# Nanobody mutations against WhiE I

The target is WhiE I from Streptomyces: MQRYAITFRVRPGTEEAVKELLMSYRPPKLHAADGTRLLGGSVFMKDGQIVRMIEIDGTLDGLIEHLSQDASIQEVERRLDEYLVEEDRRAADTPDGARAFFRRALMEHVTTRRAPDRAAAADGASS

The starting nanobody, numbered sequentially rather than by an antibody scheme: QVQLVESGGGLVQAGDSLRVSCAGSGFDSSIAALGWFRQAPGKEREFVASILRSGITFYADSVRGRFTISRDNAESMMYLQMNSLKPEDTAVYYCAARLIMDGPVDDEEYYDYWGQGTQVTVSS

Co-folded model of the target and the binder:
């Protein structure tokens, strides 16, 4: 299981429209062509700065390719580009531009700590 | 409590325009989004268009470029301007409202209040 996050900033005064956009679009398909599975995600905002976290079972390259070609995600990202500050806008409205944006916006993973999962707890109870 | 009443349906010919309206009794800040759905005979109800509190609009692919959703908060009205109508646009058109923003706008399960519908018939 891998976790990735991207961050980007929206223009002042656009925060409510951006939240509505990000809450209302159709989620991407959960299975990528290379077998990567999308397990979940969250979006956070503070002072116009957005963090989008995604959990997967698979590869980063599989995730990036899948999102760059998903029709719902492409539409949301196209519309979102109108709200981004200039330095965060895509260079081109193409799959290559989407891949470059994702890699530029990618956050460094520092640490992950998880509580024991329910499957491990259930196994322990049966033992 | 929100009540919704559609009006403006009728019989028109292919290529014509028609505007349907939705009058609301409670369009206030608690309404996250308004939408239009339609149901043709023998088919499931399908998404047509929505407009969010911020004014962002969404359209089904089958109507994009021909239909325009708008709202007038001061009058508690929502409109659907339908241009270049086709026989396949024949349906009962429902306005709907939702209280919660989180969730796909094209999923009728997220809409809390519904009107009774207005019939639009497009003859060839």
């Amino acid at each position: 299981m891998q976790r990735y996050a991207i961050t980007f900033r929206v223009r002042p005064g656009t925060e409510e429209a951006v939240k509505e956009l990000l809450m209302s679009y159709r989620p991407p398909k959960l299975h990528a062509a290379d077998g990567t599975r999308l397990l979940g995600g969250s979006v956070f905002m503070k002072d116009g700065q957005i963090v989008r976290m995604i959990e997967i079972d698979g590869t980063l390259d599989g995730l990036i390719e899948h999102l760059s070609q998903d029709a719902s995600i492409q539409e949301v990202e196209r519309r979102l580009d109108e709200y981004l500050v200039e330095e965060d806008r895509r260079a081109a409205d193409t799959p290559d531009g989407a891949r470059a944006f994702f890699r530029r916006a990618l956050m460094e993973h520092v640490t992950t700590r998880r509580a024991p999962d329910r499957a491990a707890a259930a196994d322990g109870a049966s033992s | 409590q929100v009540q919704l009443v559609e009006s403006g349906g009728g019989l028109v010919q292919a290529g014509d325009s028609l505007r349907v309206s939705c009058a609301g009794s409670g369009f206030d800040s608690s309404i996250a989004a308004l939408g239009w759905f339609r149901q043709a005979p023998g088919k499931e109800r399908e998404f047509v268009a929505s407009i969010l509190r911020s004014g962002i609009t969404f359209y089904a692919d089958s109507v994009r470029g021909r239909f325009t959703i708008s709202r007038d908060n001061a009058e508690s009205m929502m409109y659907l301007q339908m241009n270049s109508l086709k026989p396949e646009d024949t349906a009962v058109y429902y306005c709907a409202a939702r209280l919660i923003m989180d969730g796909p706008v094209d999923d009728e399960e997220y809409y809390d209040y519904w009107g009774q519908g207005t019939q639009v018939t497009v003859s060839s």

All structures and binding outcomes here are computed predictions, not measurements.

## The loops facing target E20 to S24

Binder R53 in CDR2 grazes target E20, and D102 in CDR3 grazes target M23. How does predicted affinity change with R53K and D102Y together?

It holds about steady, so the starting sequence remains the working design. Both new side chains are as marginal as the old, which may explain why the pair is tolerated.

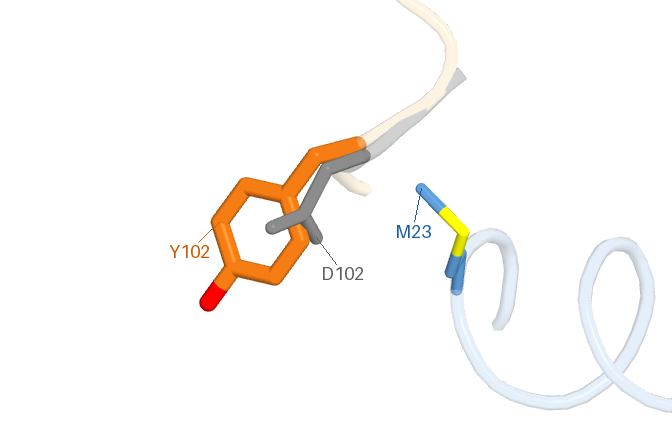
D102Y beside target M23, with the old side chain gray, the new one orange and target residues blue. Each close-up shows one of several predicted models, with close polar atoms joined by dashes; only those that persist from model to model count as bonds in the text.

Binder M101 in CDR3 packs against target E20 and M23. What is M101H likely to do to binding?

It likely enhances it, and H101 joins the working design. Histidine touches only M23, while binder R53 gains a salt bridge to E20 and binder F58 and V105 settle against target S24. Withdrawing methionine from E20 may let the surrounding residues fit better.

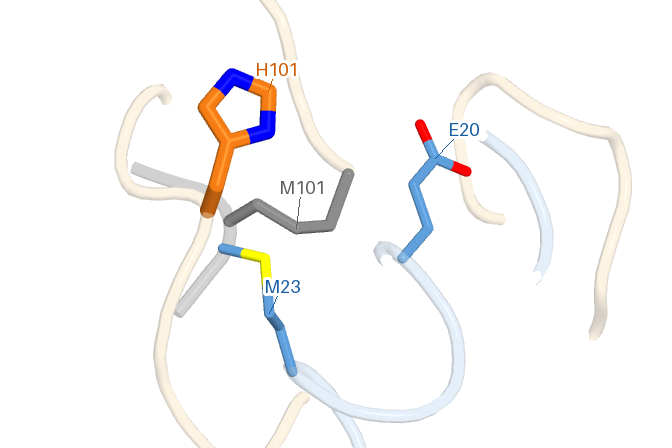
M101H with target E20 and M23.

Binder R98 in CDR3 only brushes target S24. Does R98Q leave predicted binding unchanged?

No, it goes down, and R98 stays. Glutamine makes no lasting target contact. Binder P104 gains packing on target Y25, but L52 leaves S24 and G103 loses its backbone hydrogen bond to target M23. The arginine may help hold CDR3 in shape.

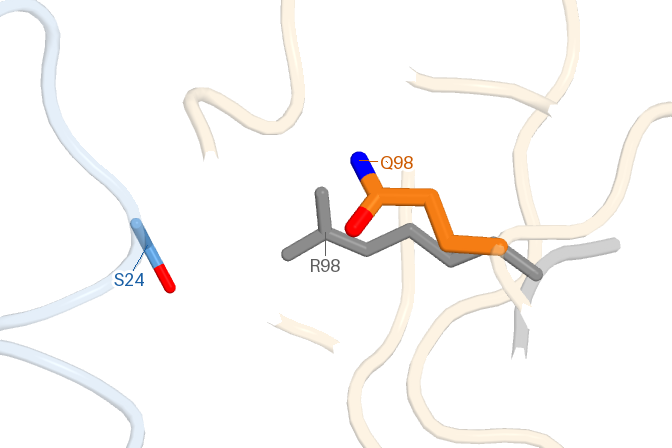
R98Q near target S24.

Binder G103 in CDR3 shares a backbone-to-backbone hydrogen bond with target M23. What does G103L do to complex formation?

Complex formation is predicted to be strongly disfavoured, and the mutation is dropped. The nanobody cannot be placed reliably, so there are no new contacts to read. The loop may need glycine's small size or its unusual backbone freedom.

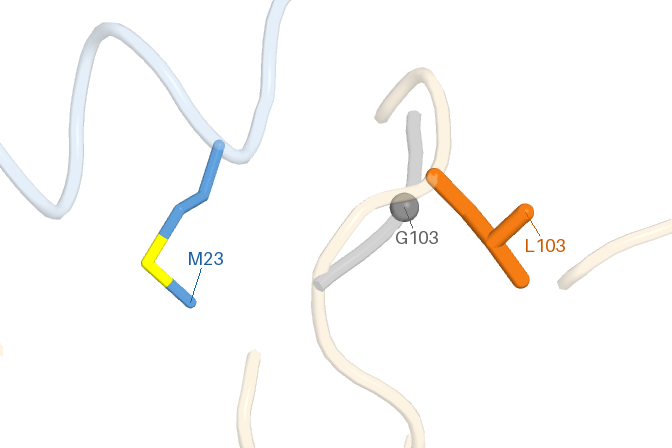
G103L near target M23.

## Both flanks of the target helix

Binder S54 in CDR2 rests on target A17 and hydrogen-bonds to E20 through both backbone and side chain. P104 in CDR3 lies against target R26. How does predicted affinity respond to S54A with P104A?

It falls, and neither is kept. A54 retains the packing and backbone bond but lacks the hydroxyl, while A104 only skims target M23 through P27. Binder R98 gains a hydrogen bond to S24, and D106 packs on R26. The missing hydroxyl, the loss of proline's rigidity or both could be responsible.

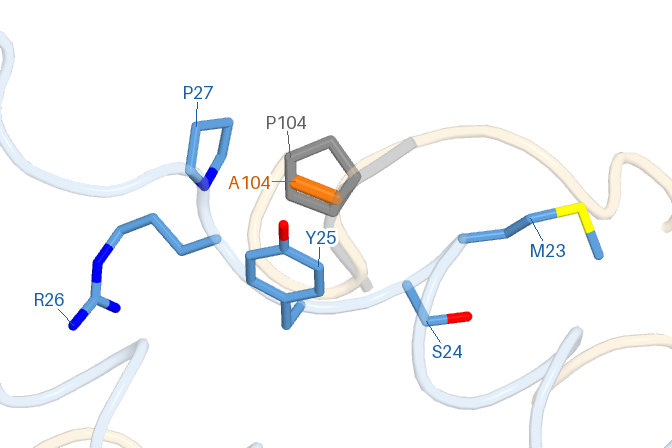
P104A with target M23, S24, Y25, R26 and P27.

In CDR2, binder T57 makes a backbone hydrogen bond to target R79, and F58 packs against target S24 and Y25. What are T57Y and F58L together likely to do to binding?

They likely diminish it greatly, and both are discarded. No trustworthy pose emerges. Tyrosine may be too bulky, or leucine may be a poor substitute for the aromatic ring, but this trial cannot separate the two.

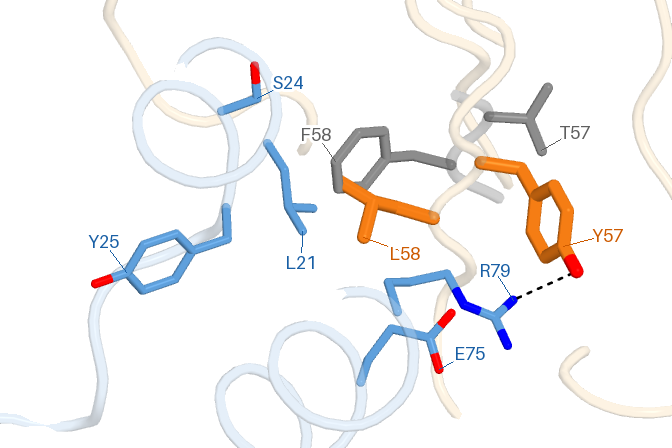
T57Y and F58L with target L21, S24, Y25, E75 and R79.

Serine is a small step up in size from binder G103, which bonds to the backbone of target M23. Is predicted binding the same after G103S?

No, it goes down, so glycine remains. S103 loses the bond and merely grazes M23 and S24. Binder H101 also comes off M23, although P104 gains target P27. Even a small side chain seems to unsettle this loop.

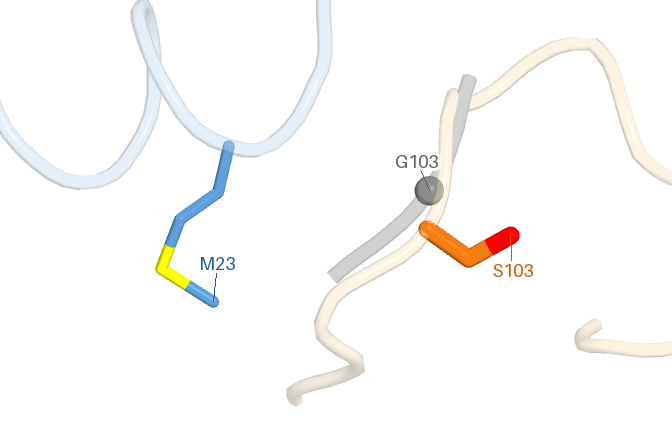
G103S beside target M23.

Binder S54 touches target A17 and makes its hydrogen bonds to E20. How does S54R affect complex formation?

Complex formation is predicted to be disfavoured, and serine is retained. R54 packs against target E16, A17 and E20, keeps the backbone bond and forms a salt bridge to E20, but binder R53 loses its own bridge there. Farther off, binder D61 pairs with target R26, while binder R64 brings a like charge close to it. The new bridge seems only to replace an existing one, at the price of serine's hydroxyl.

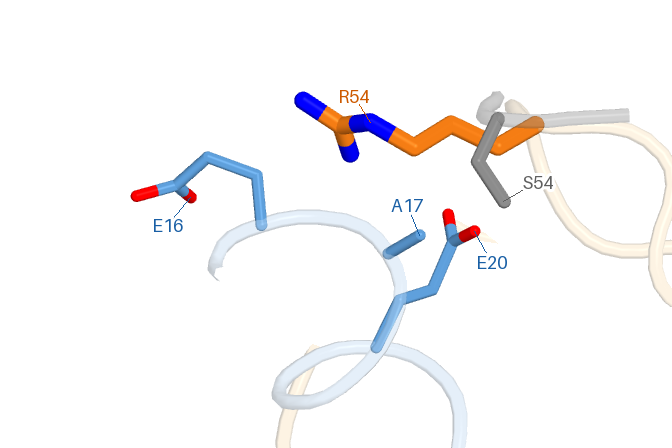
S54R with target E16, A17 and E20.

Binder D102 has only glancing contact with target M23. What happens to predicted affinity with D102E?

It falls, and D102 stays. The longer glutamate keeps the negative charge and now packs against M23, so the contacts do not explain the loss.

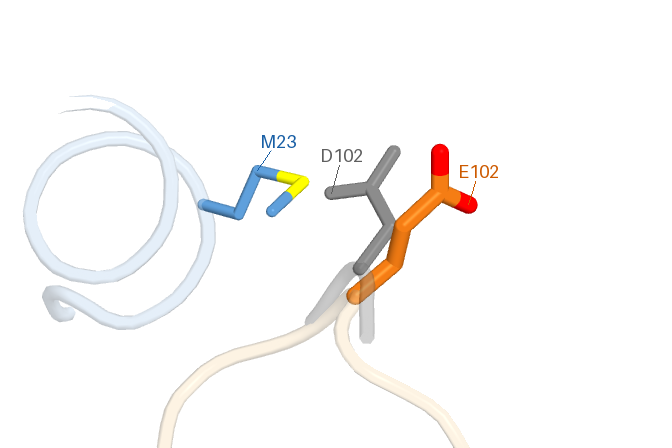
D102E beside target M23.

Binder I56 in CDR2 sits against the nonpolar target residues A17 and L21. What is I56F likely to do to binding?

It likely diminishes it sharply, and isoleucine is kept. Phenylalanine holds on to L21 but leaves A17 for target R79 and Y83. In CDR3, H101 loses target M23, while P104 gains P27 and D106 packs on R26. The ring may be too large for isoleucine's niche and so shift the whole nanobody.

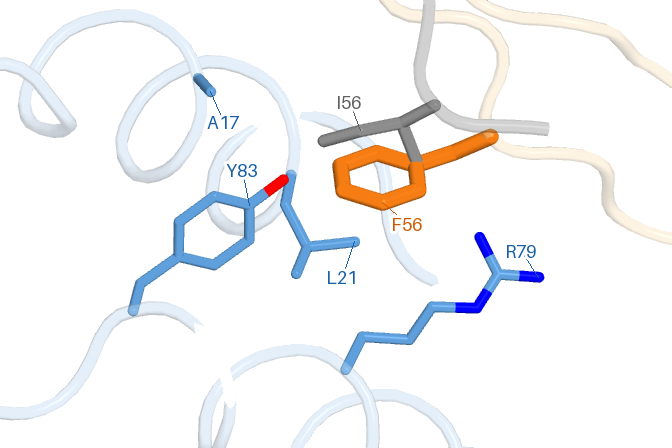
I56F with target A17, L21, R79 and Y83.

## Contacts around target E20 and the end of the helix

In CDR3, binder H101 packs on target M23, while V105 both packs on target S24 and shares a backbone hydrogen bond with it. Do H101P and V105H together leave predicted binding unchanged?

No, it goes up, and both enter the working design. The new residues preserve those contacts. Elsewhere, binder R53 loses its bridge to E20, I56 leaves target L21 and F58 leaves Y25, so the contacts do not account for the gain. Proline may stiffen the loop usefully, but neither mutation can be credited alone.

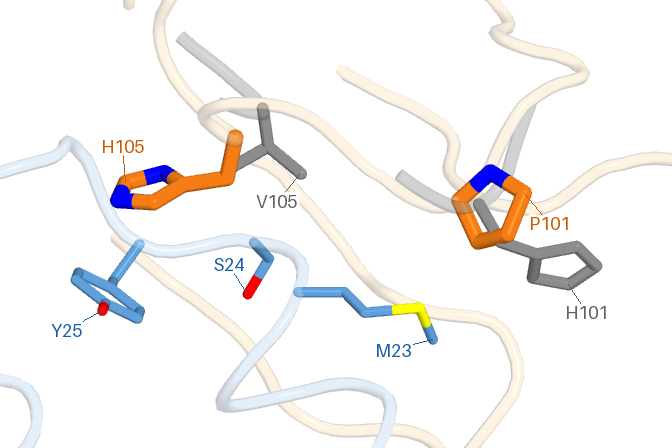
H101P and V105H with target M23, S24 and Y25.

Binder S54 still touches target A17 and bonds to E20, and F58 now packs on target L21. What do S54K and F58T together mean for complex formation?

It is predicted to be heavily disfavoured, and the pair is rejected. The modelled pose is too uncertain to interpret. Losing serine's hydroxyl, losing phenylalanine's broad nonpolar face or both could be the cause.

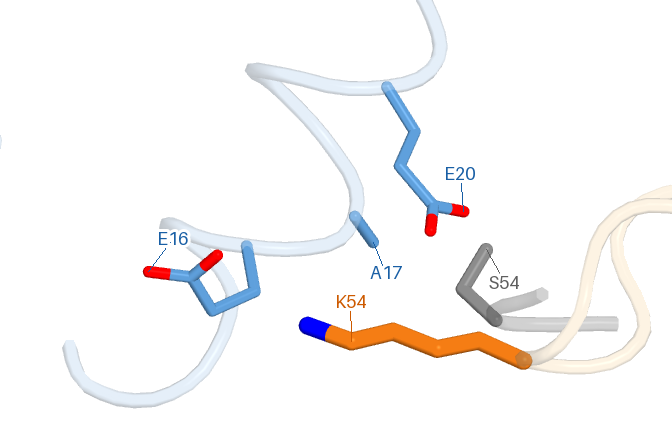
S54K overlaid on the working design's pose, with target E16, A17 and E20.

Binder P101 rests on target M23, and G103 bonds to that residue's backbone. How does predicted affinity change with P101L and G103N?

It falls steeply, and neither is adopted. L101 packs on E20 and M23, N103 keeps the backbone bond, and binder R53 regains its bridge to E20, so the contacts offer no explanation. Strain from replacing glycine would fit the earlier trials, though leucine may contribute too.

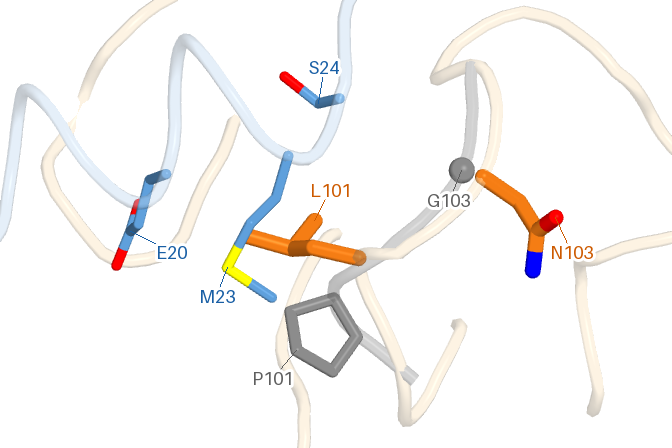
P101L and G103N with target E20, M23 and S24.

Binder L52 in CDR2 packs against target E20 and S24. What is L52A likely to do to binding?

It likely enhances it, and A52 joins the working design. Alanine touches only E20. Binder R53 gains a backbone hydrogen bond to E20, S54 reaches target E16, and I56 trades A17 for E20, while H105 stops packing on S24. Less bulk may let CDR2 sit closer to the helix.

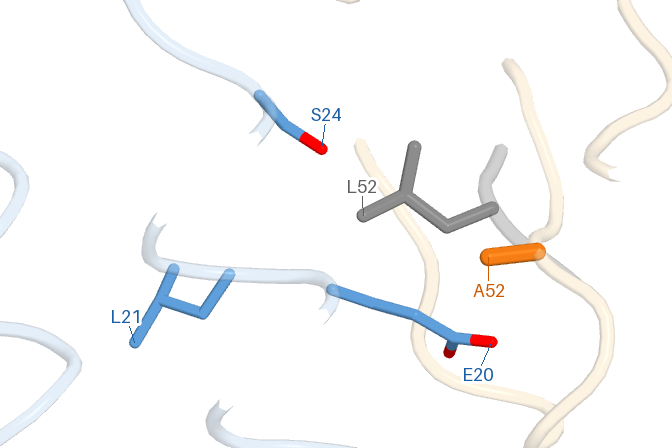
L52A with target E20, L21 and S24.

In this working design, binder G103 still bonds to the backbone of target M23. Does G103M leave predicted binding unchanged?

No, it drops a long way, and glycine stays. M103 keeps the bond, although binder S54 loses target A17. As with asparagine, the bond alone is evidently not enough, which suggests that the loop's shape depends on glycine.

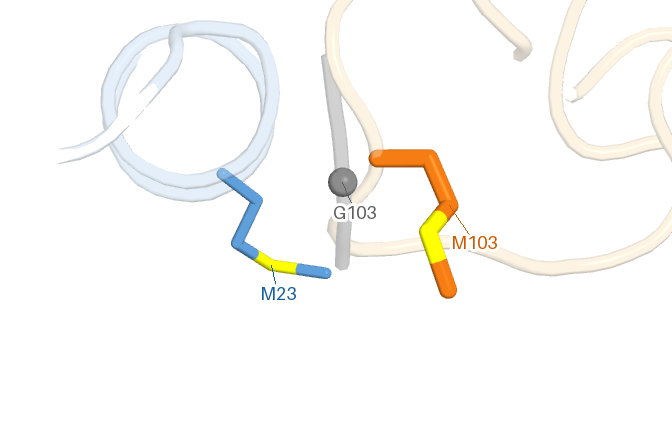
G103M beside target M23.

## The whole interface

The best design carries L52A, M101P (by way of histidine) and V105H. It is predicted to bind far better than the starting nanobody, with a confidently modelled interface.

Its sequence is: QVQLVESGGGLVQAGDSLRVSCAGSGFDSSIAALGWFRQAPGKEREFVASIARSGITFYADSVRGRFTISRDNAESMMYLQMNSLKPEDTAVYYCAARLIPDGPHDDEEYYDYWGQGTQVTVSS

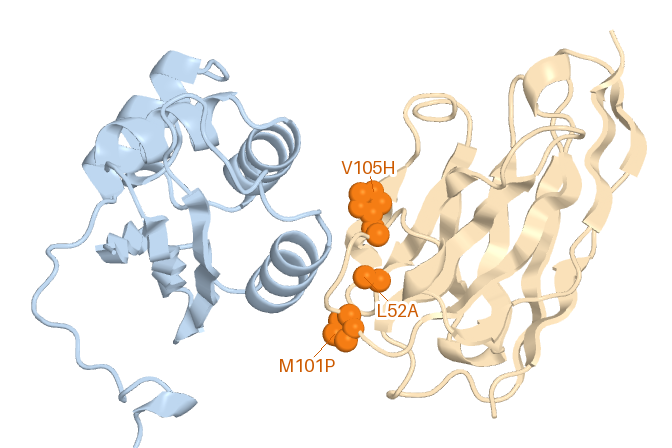
The final complex, with the target pale blue, the binder pale orange and the side chains that differ from the start as orange spheres.

The predictions favour a binder that fits closely along the target helix from E16 to S24 and the loop at Y25 and R26. In CDR2, they favour small side chains facing target E20: alanine at 52, and serine at 54 for its hydrogen bond. Isoleucine at 56 covers E20 and L21, and phenylalanine at 58 spans L21, S24 and Y25, while the backbone of T57 bonds to target R79. Positions 57 and 58 were changed only in pairs of mutations, so their needs are less certain.

In CDR3, the clearest preference is glycine at 103, bonded to the backbone of target M23. P101 and D102 pack on M23, and H105 bonds to S24 and lies against Y25, with P101 and H105 supported only as a pair. Target R26 is met by P104 and by salt bridges from the acidic D106 and D107.

The predictions argue against every side chain tried at 103, a long basic residue at 54, phenylalanine at 56, glutamate at 102 and glutamine in place of R98. They appear to reward close fit and backbone hydrogen bonding more than added bulk or charge.